A histidine on a helix, flanked by a glutamate and close to a largely nonpolar strand, marks the site examined here on the MSMEG_0570 family nitrogen starvation response protein from Alphaproteobacteria. The binder is a nanobody of 116 residues.

Target sequence: MPEVRFTIRWPDGTRRDCYSPSTVIREHLVSGAVLPLPVFLATIRTGLGAASRRVEERYGRPCGIVARELAEIESTARRQSAEGHVTVESLS

Starting nanobody sequence: QLQLVESGGGLVQAGGSMRLSCAASGSIILSLIGWHRQAPGKQRELVAAIWRGAAVEDDSVKGRFTISRDNTKNTVYLQMNSLKVEDTAVYYCAREGVLRGFRYYWGQGTQVTVSS

Predicted starting complex, target first:
């Protein structure tokens, strides 16, 4: 299974275990990176979008898992300080 | 040691366009590069940033400004269209380290003046 799991730490210190259905996410995220919240959001939208397209190309249908991941990440991000940073703590 | 040199600033009429360049003395592949600006009497504010393939523009300039990068030239660009008088500021290029042990580098700045 060419999936990738990664853990982020939000500006408020809470952690989220995240999932990508494709290794293409590694082109966008680096373990240990500390990114301003807006930059993190742009990065994750691009990276998970690429992962979703990879799955769609291979299996002929959109990836509902990516849509859910993005929705949850976006929802949590709205409760975070806009001037905060997100840390990529690990990347499998 | 990484150096950043801004260029492309100057005087432009409202409604006009201008492109700023930020030339780095070394590789920017693992760098978060941002354009910031400081108008007289104001705090320095982030205008746009780019990390790998992800670009962010502040809401005040979204749709008018576009940040891009050319890794082979180690250069980041800020394309500014539909310029307004309130865009008048000194524009700074900055490198923000994204890994632990993070270091922050600023250029000298380039003046952009938008006249009505």
């Amino acid at each position: 299974m060419p999936e990738v799991r990664f853990t982020i730490r939000w500006p408020d210190g809470t952690r989220r275990d995240c999932y990508s259905p494709s290794t293409v996410i590694r082109e966008h995220l680096v373990s240990g990176a500390v990114l301003p919240l807006p930059v993190f959001l742009a990065t994750i939208r691009t990276g998970l979008g690429a992962a979703s397209r990879r799955v769609e190309e291979r299996y002929g249908r959109p990836c509902g898992i990516v849509a859910r991941e993005l929705a949850e990440i976006e929802s949590t991000a709205r409760r975070q300080s806009a001037e905060g940073h997100v840390t990529v703590e690990s990347l499998s | 040691q990484l150096q950043l040199v801004e260029s492309g600033g100057g005087l432009v009429q409202a409604g006009g366009s201008m492109r700023l360049s930020c030339a780095a003395s070394g590789s920017i592949i693992l760098s978060l590069i941002g354009w910031h600006r400081q108008a007289p009497g104001k705090q320095r504010e982030l205008v746009a940033a780019i990390w790998r393939g992800a670009a962010v523009e502040d809401d005040s300039v979204k749709g008018r400004f576009t940040i891009s990068r050319d890794n082979t030239k180690n250069t980041v660009y800020l394309q500014m269209n539909s310029l307004k008088v309130e865009d008048t500021a000194v524009y700074y290029c900055a490198r923000e380290g994204v890994l632990r042990g993070f270091r922050y580098y600023w250029g000298q700045g380039t003046q952009v003046t938008v006249s009505s």

All structures and binding outcomes are computational estimates, and none has been measured. Numbering is sequential along each chain and follows no antibody scheme. Each step modifies the parent, meaning the best design so far, and replacements are carried forward only where stated.

With R to H at position 52, in CDR2, the binder is expected to bind less tightly. The parent's R52 lies against target E27 and H28 and hydrogen-bonds to the E27 backbone. The variant has no reliable placement, possibly because histidine lacks the reach and steady positive charge of arginine.

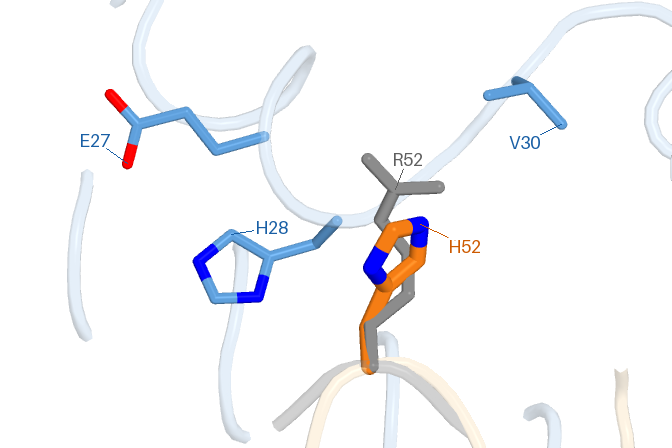
R to H at position 52 beside target E27, H28 and V30, with the old side chain gray, the new one orange and target residues blue. The close-ups each come from a single predicted structure, whose polar contacts are dashed; the description keeps to bonds found in a majority of the models.

V to E at position 98, in CDR3, leaves the predicted hold on the target looser. Binder V98 makes a backbone-to-backbone hydrogen bond with target V34 and rests against target L35. The variant's pose is uncertain, but a carboxylate plausibly suits this nonpolar strand poorly.

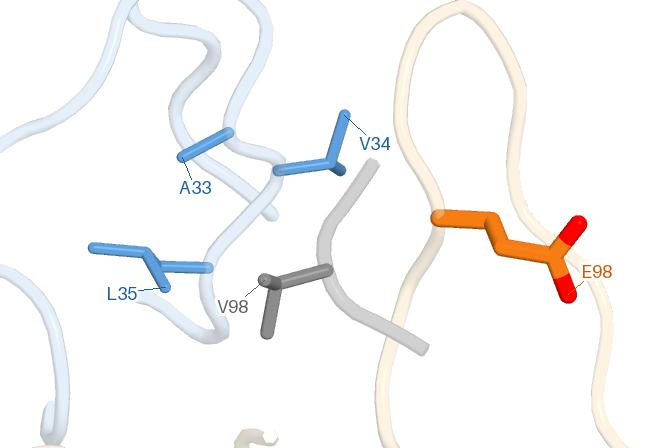
V to E at position 98, with target A33, V34 and L35.

V to L at position 98 gives essentially no change in predicted binding. Leucine keeps the backbone bond to target V34 and the contact with L35, and also reaches target A33. The extra contact brings no evident gain, so valine stays.

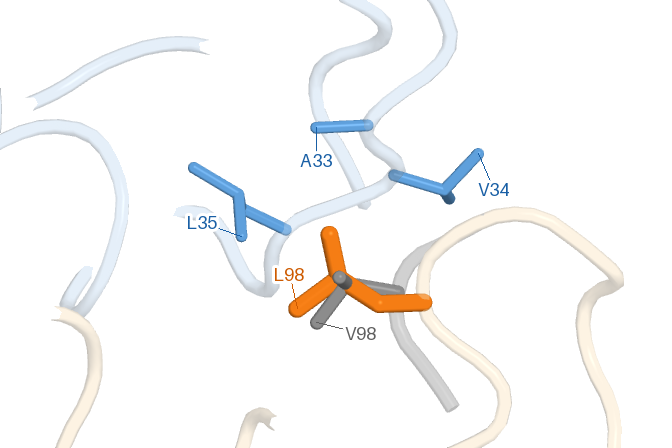
V to L at position 98, with target A33, V34 and L35.

Modelled with W to S at position 51, in CDR2, the binder underperforms the parent. Binder W51 sits among target V30, L35, V39 and T43 and hydrogen-bonds to the backbone of target H28. Serine is probably too small to cover that surface, and no dependable pose emerges.

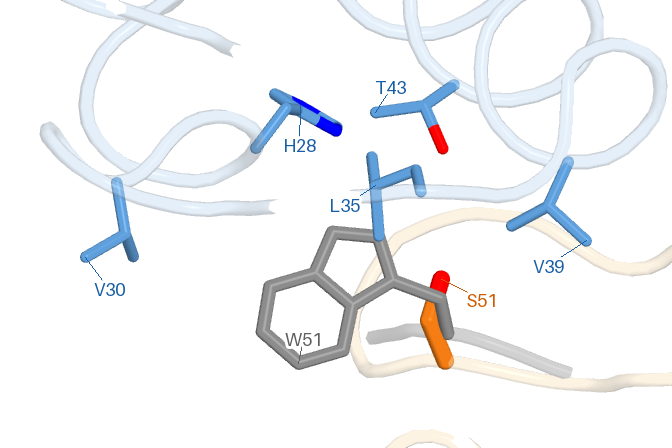
W to S at position 51, laid onto the parent's pose, with target H28, V30, L35, V39 and T43.

With W to T at position 51 and R to Y at position 52, binding is expected to weaken. The step removes both side chains that bond to the backbone of target E27 and H28, and the variant cannot be placed with confidence. The two effects cannot be separated.

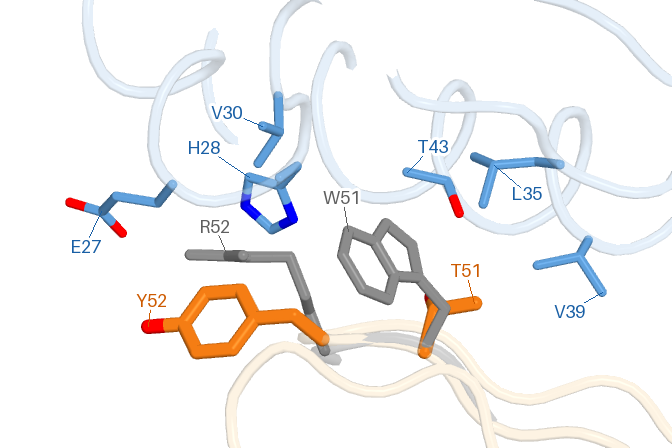
W to T at position 51 and R to Y at position 52, laid onto the parent's pose, with target E27, H28, V30, L35, V39 and T43.

W to L at position 51 loosens the predicted hold. The bound arrangement is unresolved, but nonpolar character alone appears insufficient. Leucine has neither the broad ring of tryptophan nor its NH group to offer the backbone of target H28.

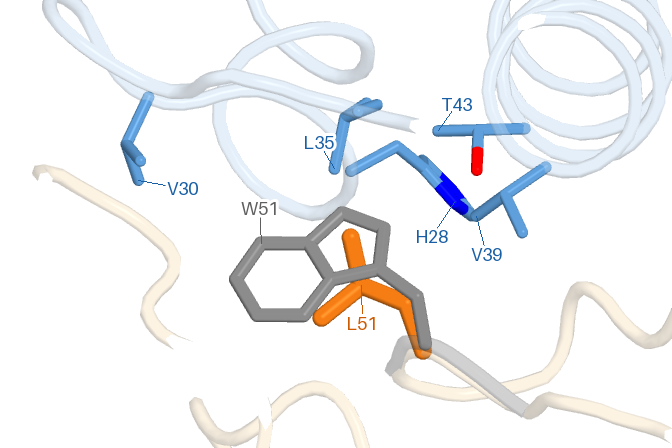
W to L at position 51, with target H28, V30, L35, V39 and T43.

V to F at position 98 with L to Y at position 99 yields a worse predicted binder. In the parent, these CDR3 residues follow the target strand at G32, V34 and L35. Two aromatic rings may crowd it, although no trustworthy pose confirms this and neither replacement can be singled out.

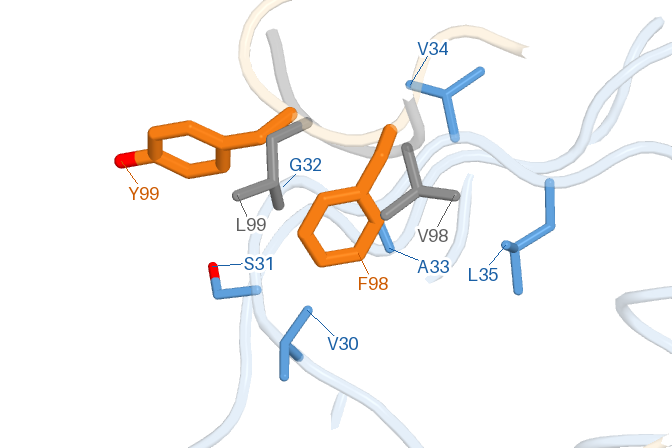
V to F at position 98 and L to Y at position 99, with target V30 through L35.

Assessed with W to N at position 51, the binder falls behind the parent in predicted binding. Asparagine can donate a hydrogen bond, but probably cannot replace the ring's packing against target V30, L35, V39 and T43. The variant's placement is uncertain.

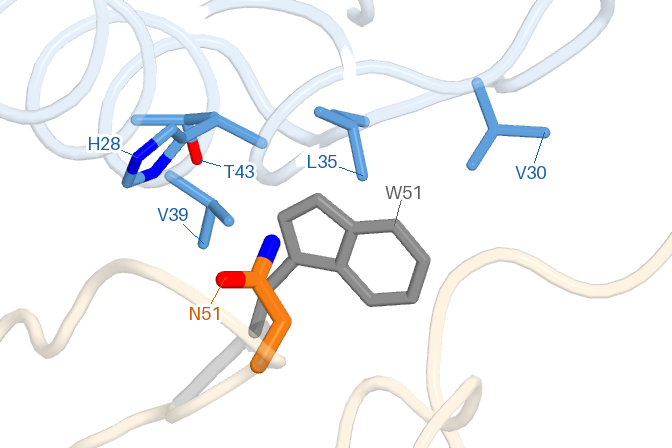
W to N at position 51, laid onto the parent's pose, with target H28, V30, L35, V39 and T43.

With R to D at position 52, the binder is expected to bind less tightly. Aspartate cannot donate the hydrogen bond that arginine gives the backbone of target E27, and may be repelled by that glutamate. No reliable pose is available to check this.

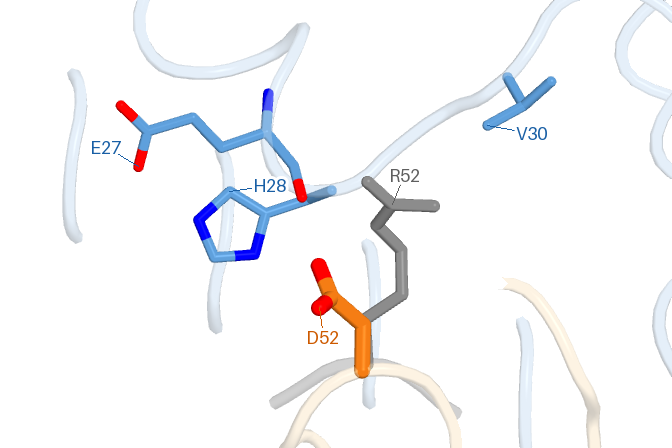
R to D at position 52, laid onto the parent's pose, with target E27, H28 and V30.

E to Y at position 96, in CDR3, leaves the predicted hold about as it was. Binder E96 has no consistent contact, whereas tyrosine meets target P36. Binder V98 meanwhile loses its packing against target L35, which may offset the gain. The parent is retained.

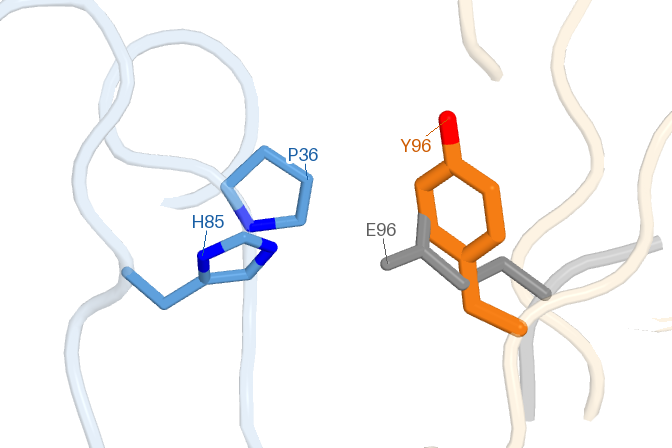
E to Y at position 96, with target P36 and H85.

G to L at position 53 with E to R at position 96 gives a far better predicted binder, and both are carried forward. In CDR2, G53 only grazes target T46, while L53 packs against target H28. In CDR3, R96 adds a hydrogen bond to the backbone of target V34, which glutamate did not make. Added packing and a long hydrogen-bond donor could each help, and this step does not divide the credit.

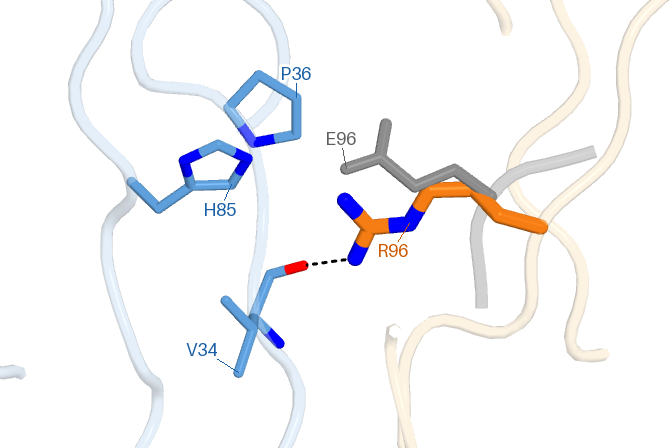
E to R at position 96, with target V34, P36 and H85.

Modelled with V to I at position 56, in CDR2, the binder outperforms the parent and replaces it. Valine touches target P38 and V39, while isoleucine here touches only P38. Binder L30, in CDR1, gains a contact with target V30. A small change in seating may be responsible, since the local contacts alone do not explain the gain.

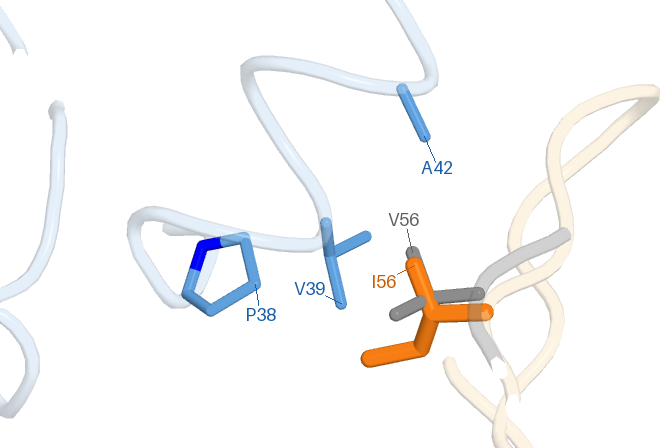
V to I at position 56, with target P38, V39 and A42.

With R to L at position 96, the binder is expected to bind far less tightly. In this parent, R96 hydrogen-bonds to target H85 and the V34 backbone, and leucine exchanges both bonds for packing against target P36. Binder I56 gains target A42, but binder L30 and V98 lose their packing on target V30 and L35. Nonpolar contact appears a poor substitute for arginine here.

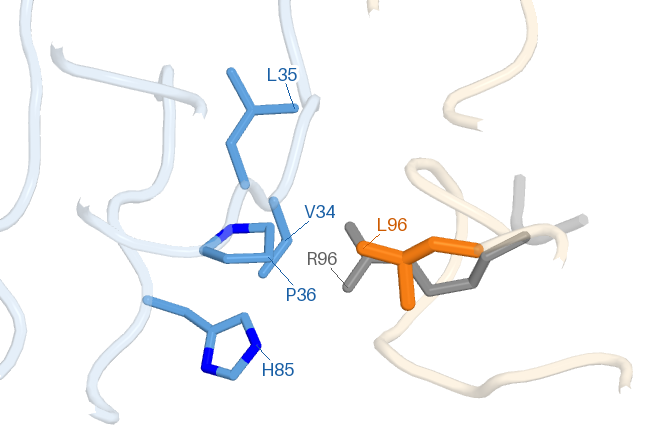
R to L at position 96, with target V34, L35, P36 and H85.

I to P at position 56 with F to L at position 102 leaves the predicted hold much looser. Proline touches target P38, V39 and A42, and L102, in CDR3, keeps the contact with target V34. Binder L99 takes over from L30 against target V30. These contacts do not explain the loss. Proline may strain the backbone or the aromatic ring may matter, but neither is tested alone.

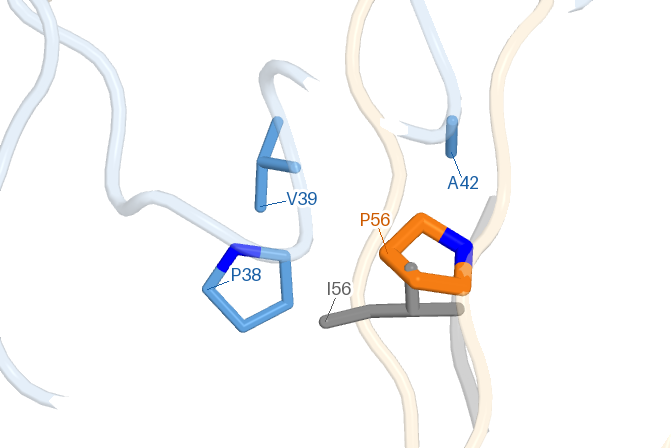
I to P at position 56, with target P38, V39 and A42.

R to D at position 52, now applied to the current parent, gives a far worse predicted binder. Here R52 only brushes target E27, H28 and V30, yet the variant has no dependable pose. This suggests that charge near target E27 matters even without close contact.

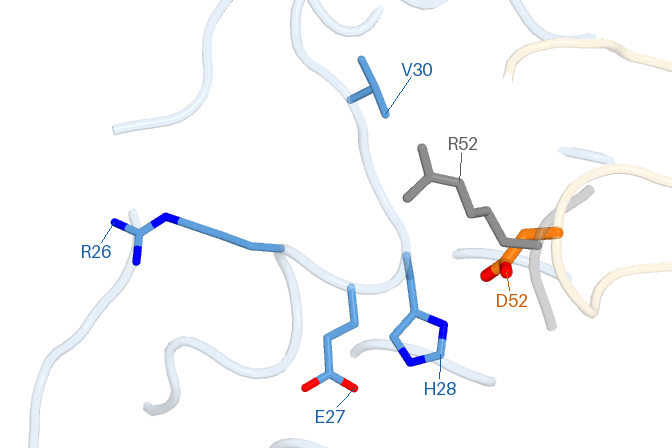
R to D at position 52, with target R26, E27, H28 and V30.

Assessed with R to W at position 96, the binder falls far below the parent in predicted binding. Tryptophan keeps a hydrogen bond to the target V34 backbone and lies against P36 and H85, but no longer bonds to H85. Binder W51 loses its bond to target H28, and binder R52 replaces L30 against target V30. The V34 bond therefore seems insufficient, and arginine's charge or slender, flexible shape may also count.

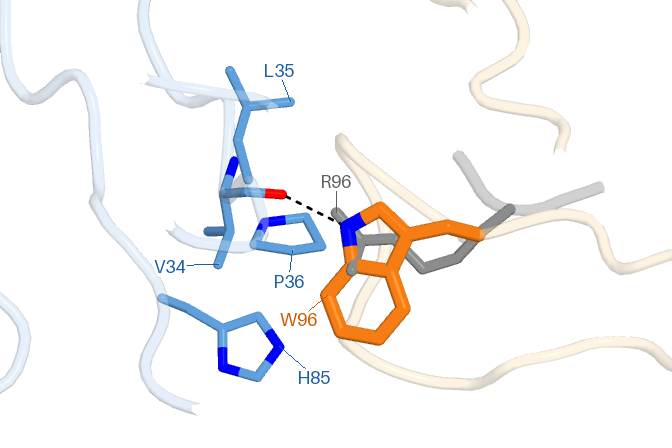
R to W at position 96, with target V34, L35, P36 and H85.

With G to H at position 97, in CDR3, the binder is expected to bind more tightly, and the replacement is kept. Neither residue makes a lasting contact with the target. Binder F102 gains packing against target H85 as binder R96 gives up its bond to that residue, so the effect is probably indirect, through the shape or stiffness of the loop.

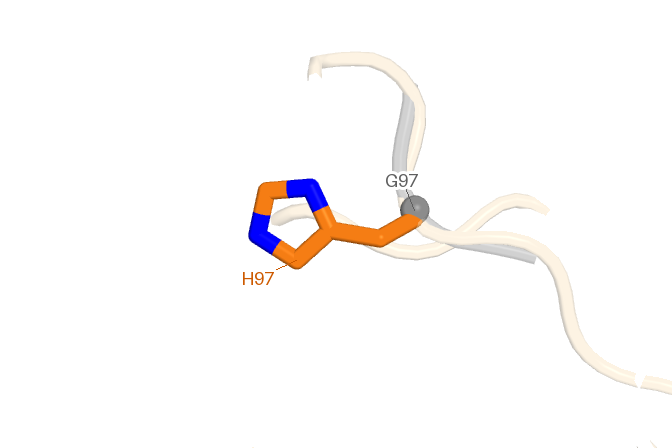
G to H at position 97, with no target residue near enough to be drawn.

W to M at position 51 loosens the predicted hold. Methionine only skims target L35 and V39, without the bond to target H28 or the packing against V30 and T43. Binder R52 gains target V30, while binder I56 loses the contact with target V39 that it has in this parent. A flexible nonpolar chain apparently cannot stand in for the indole ring.

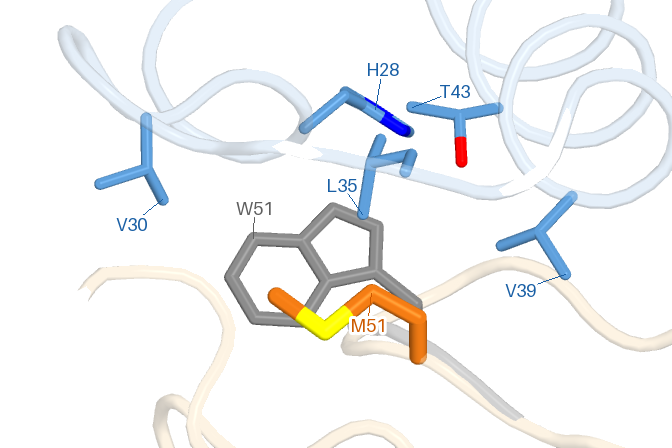
W to M at position 51, with target H28, V30, L35, V39 and T43.

The best design overall differs from the start by L53, I56, R96 and H97. It has a confidently modelled interface and is predicted to bind far better than the starting nanobody.

Its sequence is: QLQLVESGGGLVQAGGSMRLSCAASGSIILSLIGWHRQAPGKQRELVAAIWRLAAIEDDSVKGRFTISRDNTKNTVYLQMNSLKVEDTAVYYCARRHVLRGFRYYWGQGTQVTVSS

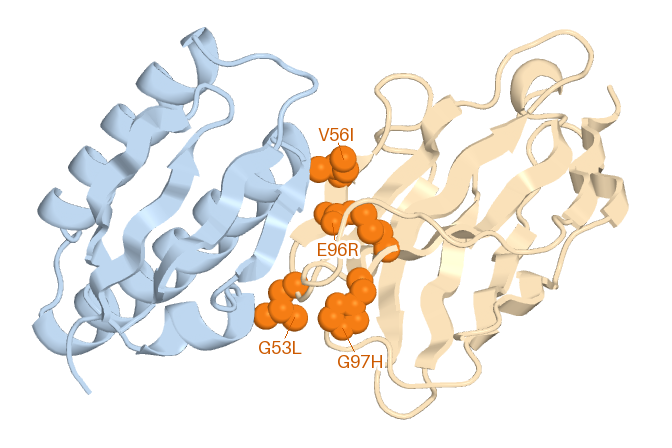
The whole final complex, with the target pale blue, the binder pale orange and side chains that differ from the start as orange spheres.

The predictions favor a binder that covers this target's nonpolar surface while hydrogen-bonding to its exposed backbone. In CDR2, they favor tryptophan at position 51, bonded to target H28 and packed among V30, L35, V39 and T43, and arginine at 52, near target E27. Isoleucine is preferred to valine at 56, against target P38 and V39. Leucine at 53 covers target H28, though its own contribution is not isolated.

In CDR3, they favor arginine at 96 and an aliphatic residue, valine or leucine, at 98, both positions bonding to the backbone of target V34. Histidine is preferred to glycine at 97 despite making no steady contact. Binder L30, L32, L99 and F102 complete the packing. The predictions disfavor smaller side chains at 51, histidine or aspartate at 52, glutamate at 98, and leucine or tryptophan at 96, as well as paired aromatics at 98 and 99 and proline at 56 combined with leucine at 102.